# Shaping a minibinder against a Spo0A C-terminal domain-containing protein

A helical phenylalanine stands out in this site, beside an open strand edge whose backbone offers hydrogen bonds to a partner. The target was a sporulation initiation factor Spo0A C-terminal domain-containing protein from Ruminococcus sp., and the binder was a 77-residue miniprotein. All structures and effects came from comparing computer predictions, and none was measured.

Target sequence: MREKETKFMDEVIIYNEGELHYEITRILNSLCFSPKYDGFNYLREAVRIVFASDRLMTGISKTVYPLVAKRSGKTPAAVERGMRFAISRAWEISETESKLKIFGNRALDKNWVPTNGELIYSLVDRLCCEAMLDSERYL

Starting binder: SIDVEVRERPDYWVVFGQISSGDNTNIYRIRLPKRENTSRDSVYRKIYRILEEALELLKSGESFETIKRAFIERLRQ

The two are predicted to dock like this:
Amino acid sequence: MREKETKFMDEVIIYNEGELHYEITRILNSLCFSPKYDGFNYLREAVRIVFASDRLMTGISKTVYPLVAKRSGKTPAAVERGMRFAISRAWEISETESKLKIFGNRALDKNWVPTNGELIYSLVDRLCCEAMLDSERYL
Amino acid sequence: SIDVEVRERPDYWVVFGQISSGDNTNIYRIRLPKRENTSRDSVYRKIYRILEEALELLKSGESFETIKRAFIERLRQ
Repeated sequence: MREKETKFMDEVIIYNEGELHYEITRILNSLCFSPKYDGFNYLREAVRIVFASDRLMTGISKTVYPLVAKRSGKTPAAVERGMRFAISRAWEISETESKLKIFGNRALDKNWVPTNGELIYSLVDRLCCEAMLDSERYL
Repeated sequence: SIDVEVRERPDYWVVFGQISSGDNTNIYRIRLPKRENTSRDSVYRKIYRILEEALELLKSGESFETIKRAFIERLRQ
């Protein structure tokens, strides 16, 4: 009976651009990403783009890299390499506990490093989960 | 400005919305269950109308929390 009413509740995820920027930055910092690397900004822009549309699902190189490159004044290849470098640097120094909060049990594999797409998608999913808890307050 | 994109899934609609006024941008990611008599076009028109209301609040300088609350209340109607 109660579940019937919650089944009809729409899932609504809302961020203003500043809040989204802040939350992505906070998560990247918790994983020891450094803003001194171009990949930090590329990842932040990529997460914003994918959060606002479903484009990563079918091709990061055909959709996300070109859009980030256009906004950054770079090439898609430079975006791809910059992201990959930033991830590898962050994974070398970030704590397993921080990785577990975002990726769960996959972070227990010490040899595992996420691909650009895996990281971007996981951050989008995390933002959605956090925002869903906020929207439920208005029930 | 208003931007709306609707994607169909087996059991629900995924809607991506955005409103912008000056430097202020609000981004919406919405999952709506499929109900009787819903179509891609009807979902698009419903969300666009509610985003028009949200844009007017954004232009008038209302707080993000007020705009978010108003959107959710309208969506439930």

The binder began with its third strand paired along target E11 to E17 and its second helix lying over target V12, I14 and Y138. Each step made replacements in the parent sequence, the best binder up to that point, and was compared with it.

## Step 1: Y to D at position 28, R to K at 29, R to Y at 31

Computed binding fell sharply. All three replacements lay in the binder's pairing strand, where Y28 had rested on target I14, R29 on target I13, F51 and C128, and R31 had formed a salt bridge with target E11. The variant could not be placed reliably, so the parent stayed.

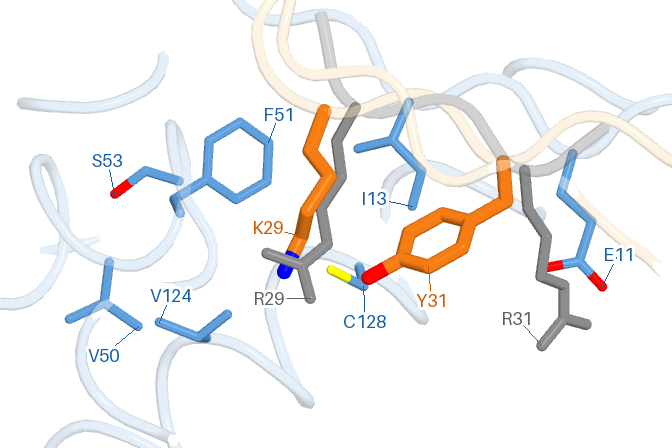
R to K at 29 and R to Y at 31, overlaid on the earlier pose near target E11, I13 and F51, with old side chains gray, new ones orange and target residues blue. The close-ups each come from a single predicted structure, whose polar contacts are dashed; only those that persist from model to model count as bonds in the text.

## Step 2: F to A at position 16, R to I at 29, F to W at 64

This set was expected to reduce affinity greatly and was dropped. Binder F16 had covered target A52 to D54, and binder F64 target I14 to N16. Alanine offers less surface and isoleucine lacks arginine's hydrogen-bonding tip, but without a dependable pose the cause stayed uncertain.

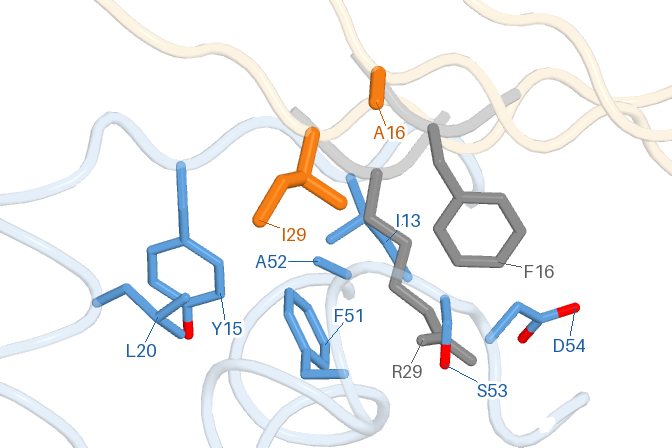
R to I at 29 and F to A at 16, near target I13, F51 and D54.

## Step 3: I to Y at position 27, E to R at 73, L to F at 75

Computed binding went up, and all three were carried forward. Binder I27 had packed against target F51 and A52. Tyrosine kept those contacts, reached target L20 and hydrogen-bonded to target E17 and R48, plausibly suiting a greasy patch with a charged rim. In the second helix, binder F75 settled on target D10 and V12, where leucine had only grazed V12. Binder R73 made no lasting contact.

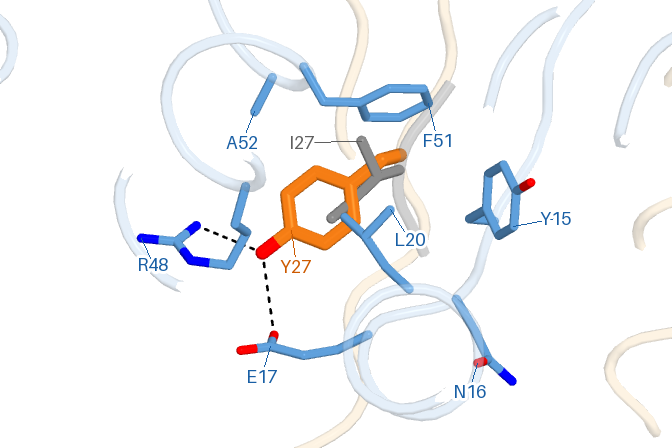
I to Y at 27, among target E17, L20, R48 and F51.

## Step 4: R to F at position 7, Y to F at 28

Predicted affinity declined, leaving the parent in place. In the binder's first strand, F7 traded a hydrogen bond to the backbone of target D54 for packing, while F28 still met target I14. The salt bridge from binder K68 to target D134 also disappeared, which may have contributed.

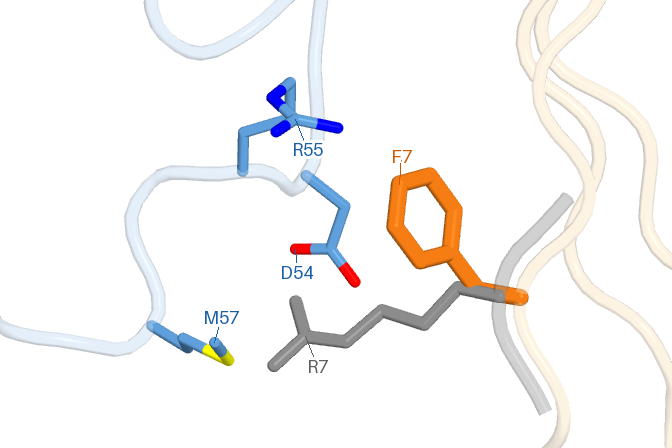
R to F at 7, beside target D54 and R55.

## Step 5: N to I at position 26, K to W at 46, F to H at 75

Computed binding went down steeply, and the variant was discarded. Binder I26 lost asparagine's contact with target N16, W46 in the first helix found no partner, and H75 retained target V12 but not D10. Packing around target I14 thinned too, suggesting a looser fit.

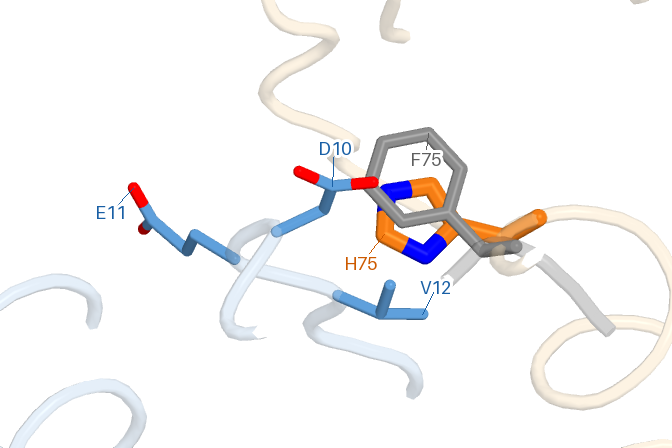
F to H at 75, near target D10 and V12.

## Step 6: K to W at position 46, E to Q at 65, F to H at 75

These replacements were expected to enhance affinity and entered the parent sequence. Binder W46 now lay against target E5, K7 and M9, and binder H75 left target D10 and V12 to pair with the backbone of M9. Binder Q65 kept a hydrogen bond to target Y138 while removing a negative charge near target E19. Since step 5 shared two of these replacements, the difference lay in keeping N26, gaining Q65, or both.

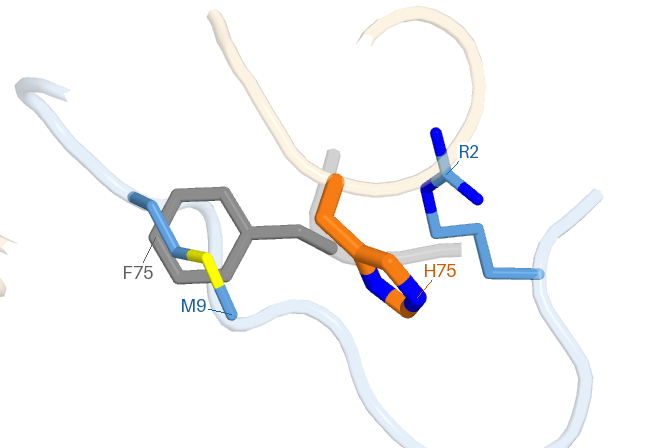
F to H at 75, with the old binder overlaid on the new pose near target R2 and M9.

## Step 7: R to H at position 7, Q to M at 65, R to E at 76

A large drop in computed binding ruled this set out. Near the binder's end, R76 had packed on target V12, M132 and L139 and bonded to target S135 and E136. Glutamate, shorter and probably repelled by E136, only brushed L139. Binder M65 gave up the hydrogen bond to target Y138, while H7 leaned on target D54.

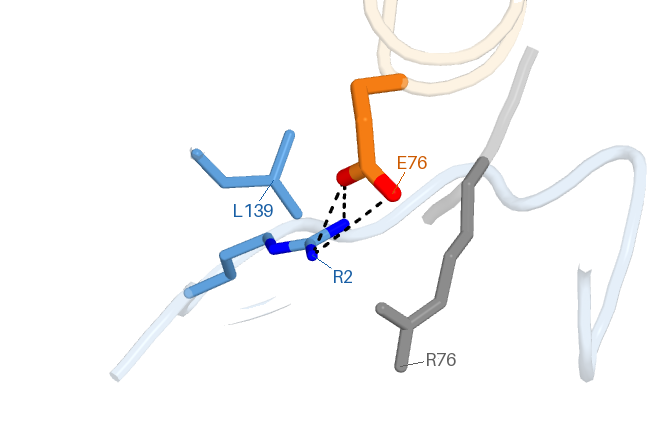
R to E at 76, with the old binder overlaid on the new pose near target R2 and L139.

## Step 8: F to I at position 71, R to M at 74

Predicted affinity was much lower, so neither was kept. Binder F71 had spanned target M9, V12 and I14, whereas isoleucine reached only I14, suggesting that this hydrophobic surface suits a broad ring. Binder M74 lost arginine's faint contact with target F8.

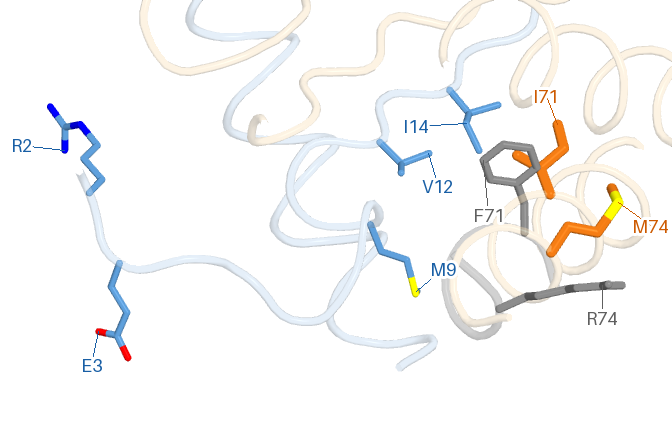
F to I at 71 and R to M at 74, near target M9, V12 and I14.

## Step 9: Y to R at position 27, R to H at 29, K to M at 68

Computed binding collapsed, and the parent stood. Binder Y27 and R29 had both packed on target F51, and methionine could not reproduce the salt bridge from binder K68 to target D134. No credible pose emerged to show which loss mattered.

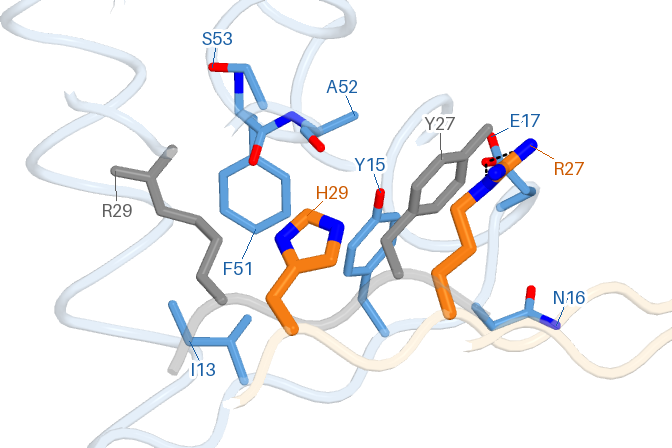
Y to R at 27 and R to H at 29, near target I13, E17 and F51.

## Step 10: R to I at position 7, L to F at 32

Computed binding rose, and this became the parent sequence. Binder L32, in the pairing strand, had touched target M9. The larger phenylalanine also reached target F8, a plausible aromatic partner. Binder I7 packed on target D54, but so had phenylalanine and histidine in weaker variants, so that contact alone did not explain the gain.

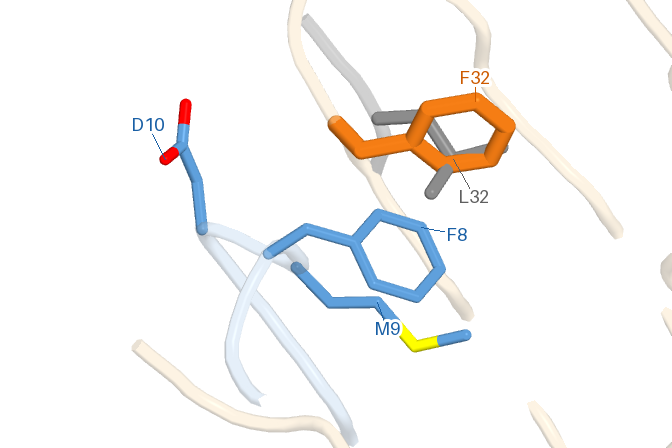
L to F at 32, beside target F8 and M9.

## Step 11: R to H at position 9, Q to N at 18

The pair was expected to reduce affinity severely and was set aside. Binder R9 had formed a salt bridge with target D54, while Q18 merely skimmed target A52. Losing arginine's reach and charge seemed the likelier cause, though no trustworthy pose was available to check.

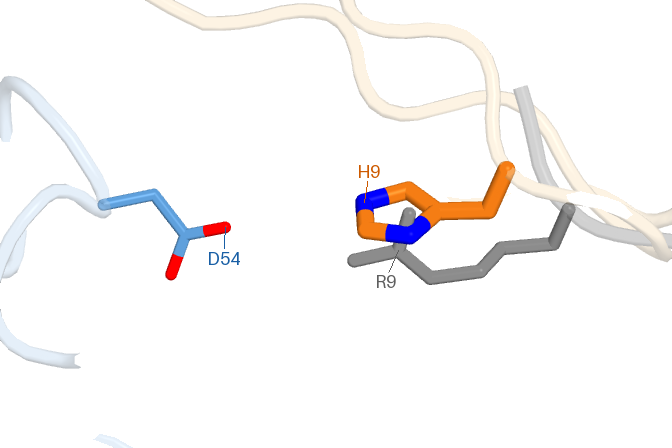
R to H at 9, beside target D54.

## Step 12: F to M at position 32, R to L at 69, H to G at 75

Computed binding went down, and the parent was retained. Binder M32 touched target K7 and M9 but missed F8. Binder G75 kept backbone pairing with target M9 but lost it with F8, and had no side chain to pack. Binder L69 still met target Y138, so a weaker hold on the target's loop was the likelier explanation.

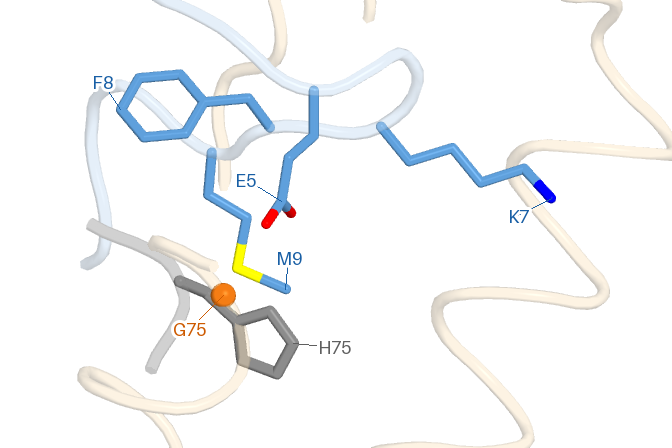
H to G at 75, near target F8 and M9.

## Step 13: N to I at position 26, W to R at 46, R to N at 76

Predicted affinity fell heavily, and nothing was carried forward. Binder I26 could not hydrogen-bond to target N16 as asparagine had. Binder R46 kept target F8 but lost tryptophan's contacts with E5 and M9, and the short N76 made no steady contact.

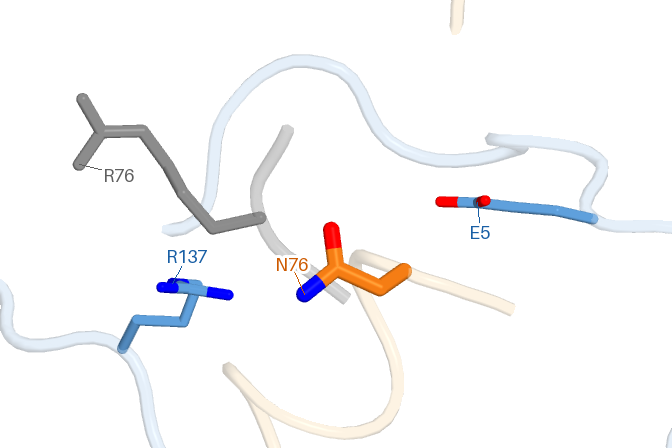
R to N at 76, with the old binder overlaid on the new pose near target E5 and R137.

## Step 14: R to K at position 29, R to Q at 49, R to Y at 76

These were expected to reduce affinity and were not adopted. Binder K29 held target F51 but no longer packed on I13 or C128, and binder Q49 lost the first helix's salt bridge to target E5. Binder Y76 packed broadly but lacked arginine's polar bonds and its contact with target M132.

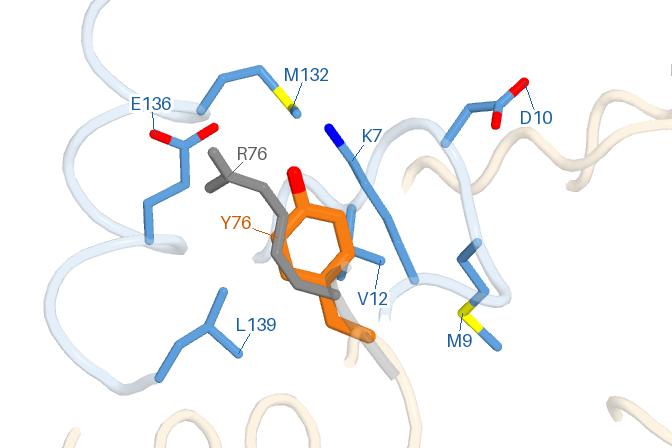
R to Y at 76, among target V12, M132, E136 and L139.

## Step 15: W to R at position 46, R to K at 74, R to N at 76

Computed binding dropped far below that of the parent, which stayed. As in step 13, binder R46 reached only target F8, and N76 retained little, here just target L139. Binder K74 lost a backbone hydrogen bond to target K7. Keeping binder N26 was not enough to offset these changes.

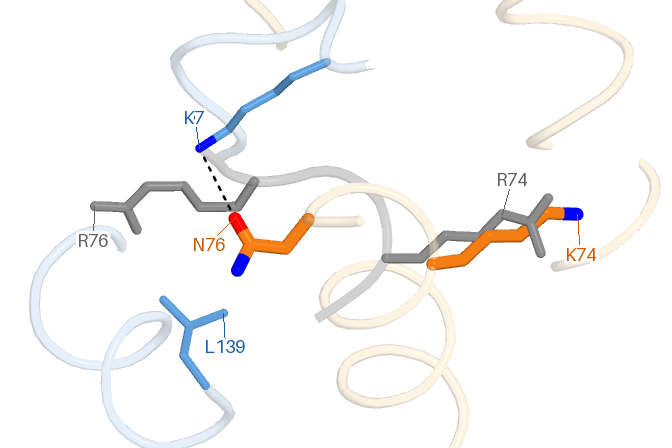
R to N at 76 and R to K at 74, with the old binder overlaid on the new pose near target K7 and L139.

## Step 16: R to G at position 29, R to M at 73

The model predicted a major loss of affinity, and the pair was dropped. Glycine removed the binder side chain lying across target I13, F51 and C128, and may have loosened the strand. Binder R73 had by now been contacting target K7 and Y138. The variant had no reliable pose.

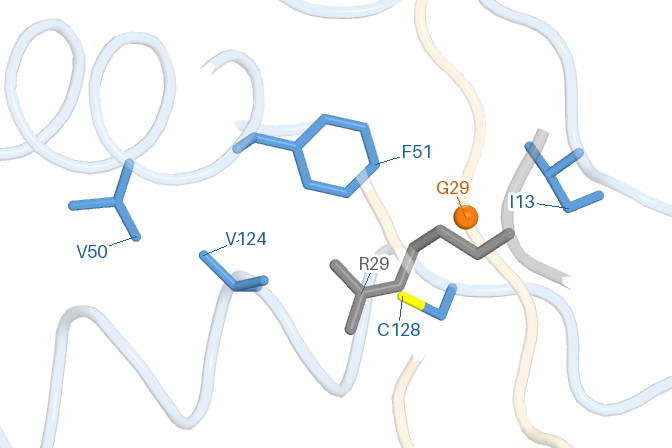
R to G at 29, near target I13, F51 and C128.

## Step 17: Y to H at position 27, I to V at 47, H to Y at 75

Computed binding went down sharply, so the parent remained. The binder shifted, and its smaller H27 kept target Y15 and E17 but left L20, R48, F51 and A52. Binder Y75 moved from target F8 and M9 to D10 and V12, and V47 lost a marginal contact with target M9.

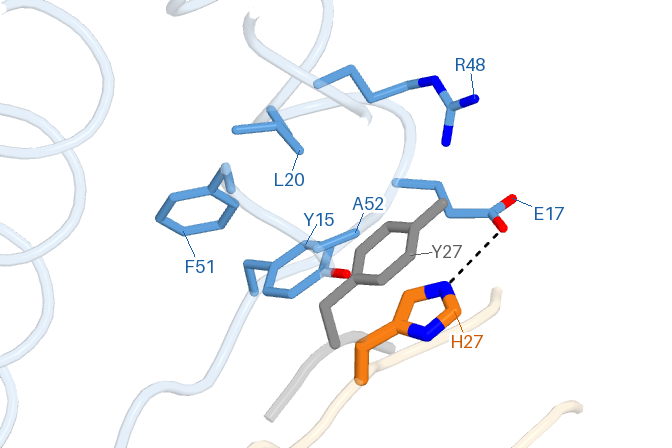
Y to H at 27, among target E17, L20, R48 and F51.

## Step 18: I to Y at position 72, R to M at 76

Computed binding was essentially unchanged, and the parent was kept. Binder Y72 added packing on target V12 and I14. Binder M76 lost arginine's polar bonds but still lay against target V12, M132 and L139. A long, flexible chain may therefore matter more than charge here, although Y72 could have compensated.

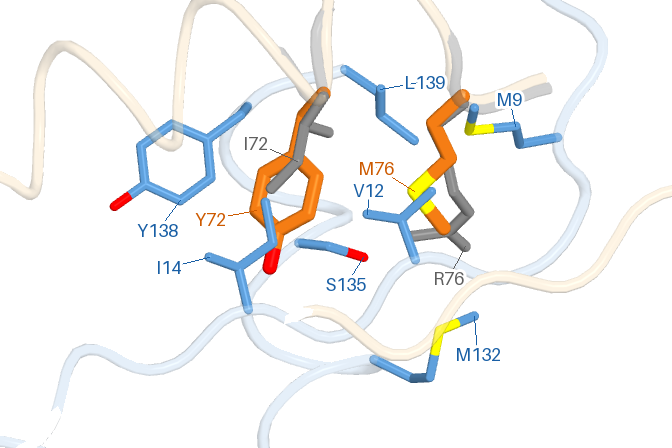
R to M at 76 and I to Y at 72, near target V12, I14, M132 and L139.

## Step 19: E to L at position 5, F to Y at 64, R to L at 73

This set was expected to reduce affinity greatly and was not kept. Binder E5 had hydrogen-bonded to target S53 and D54, which leucine's side chain cannot do. Binder Y64 added a hydroxyl where phenylalanine had packed on target I14 to N16, and L73 replaced an arginine resting on target Y138. With no convincing pose, the effects could not be separated.

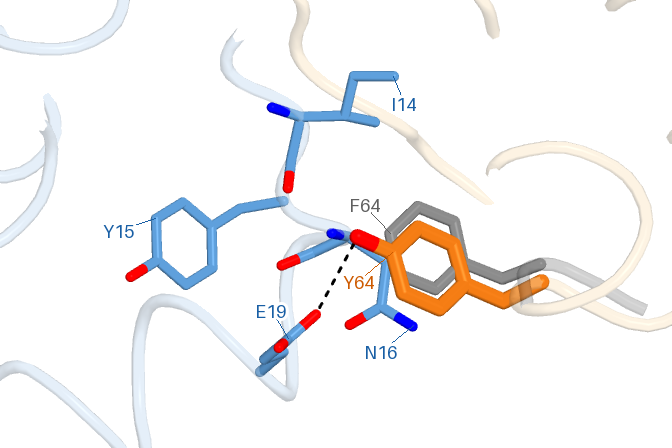
F to Y at 64, beside target I14, Y15 and N16.

## The resulting binder

The best design was that of step 10, which included the replacements from steps 3 and 6. Its interface was confidently modelled, and its computed binding was far above the starting binder's.

Final binder: SIDVEVIERPDYWVVFGQISSGDNTNYYRIRFPKRENTSRDSVYRWIYRILEEALELLKSGESFQTIKRAFIRRHRQ

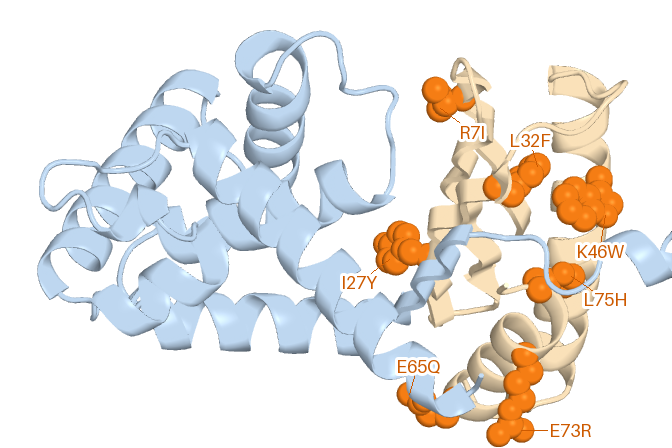
The whole final complex, with the target pale blue, the binder pale orange and side chains that differ from the start as orange spheres.

## What the target wants

The predictions favored a binder strand paired along target D10 to E17, with tyrosine at binder position 27 and arginine at 29 packing on target F51. They favored aromatic residues at binder 32, 46 and 71 around target F8, M9 and V12, histidine at 75 against the target's loop, and phenylalanine at 16 and 64. Binder 76 suited a long, flexible side chain reaching target M132 and L139. Positive charges at binder 9, 31, 49 and 68 complemented target D54, E11, E5 and D134, respectively.

The predictions disfavored replacing binder R29, shrinking the aromatic residues, putting isoleucine at 26, or placing a short polar or acidic residue at 76. Because replacements always came in groups, these single-position preferences remained inferences.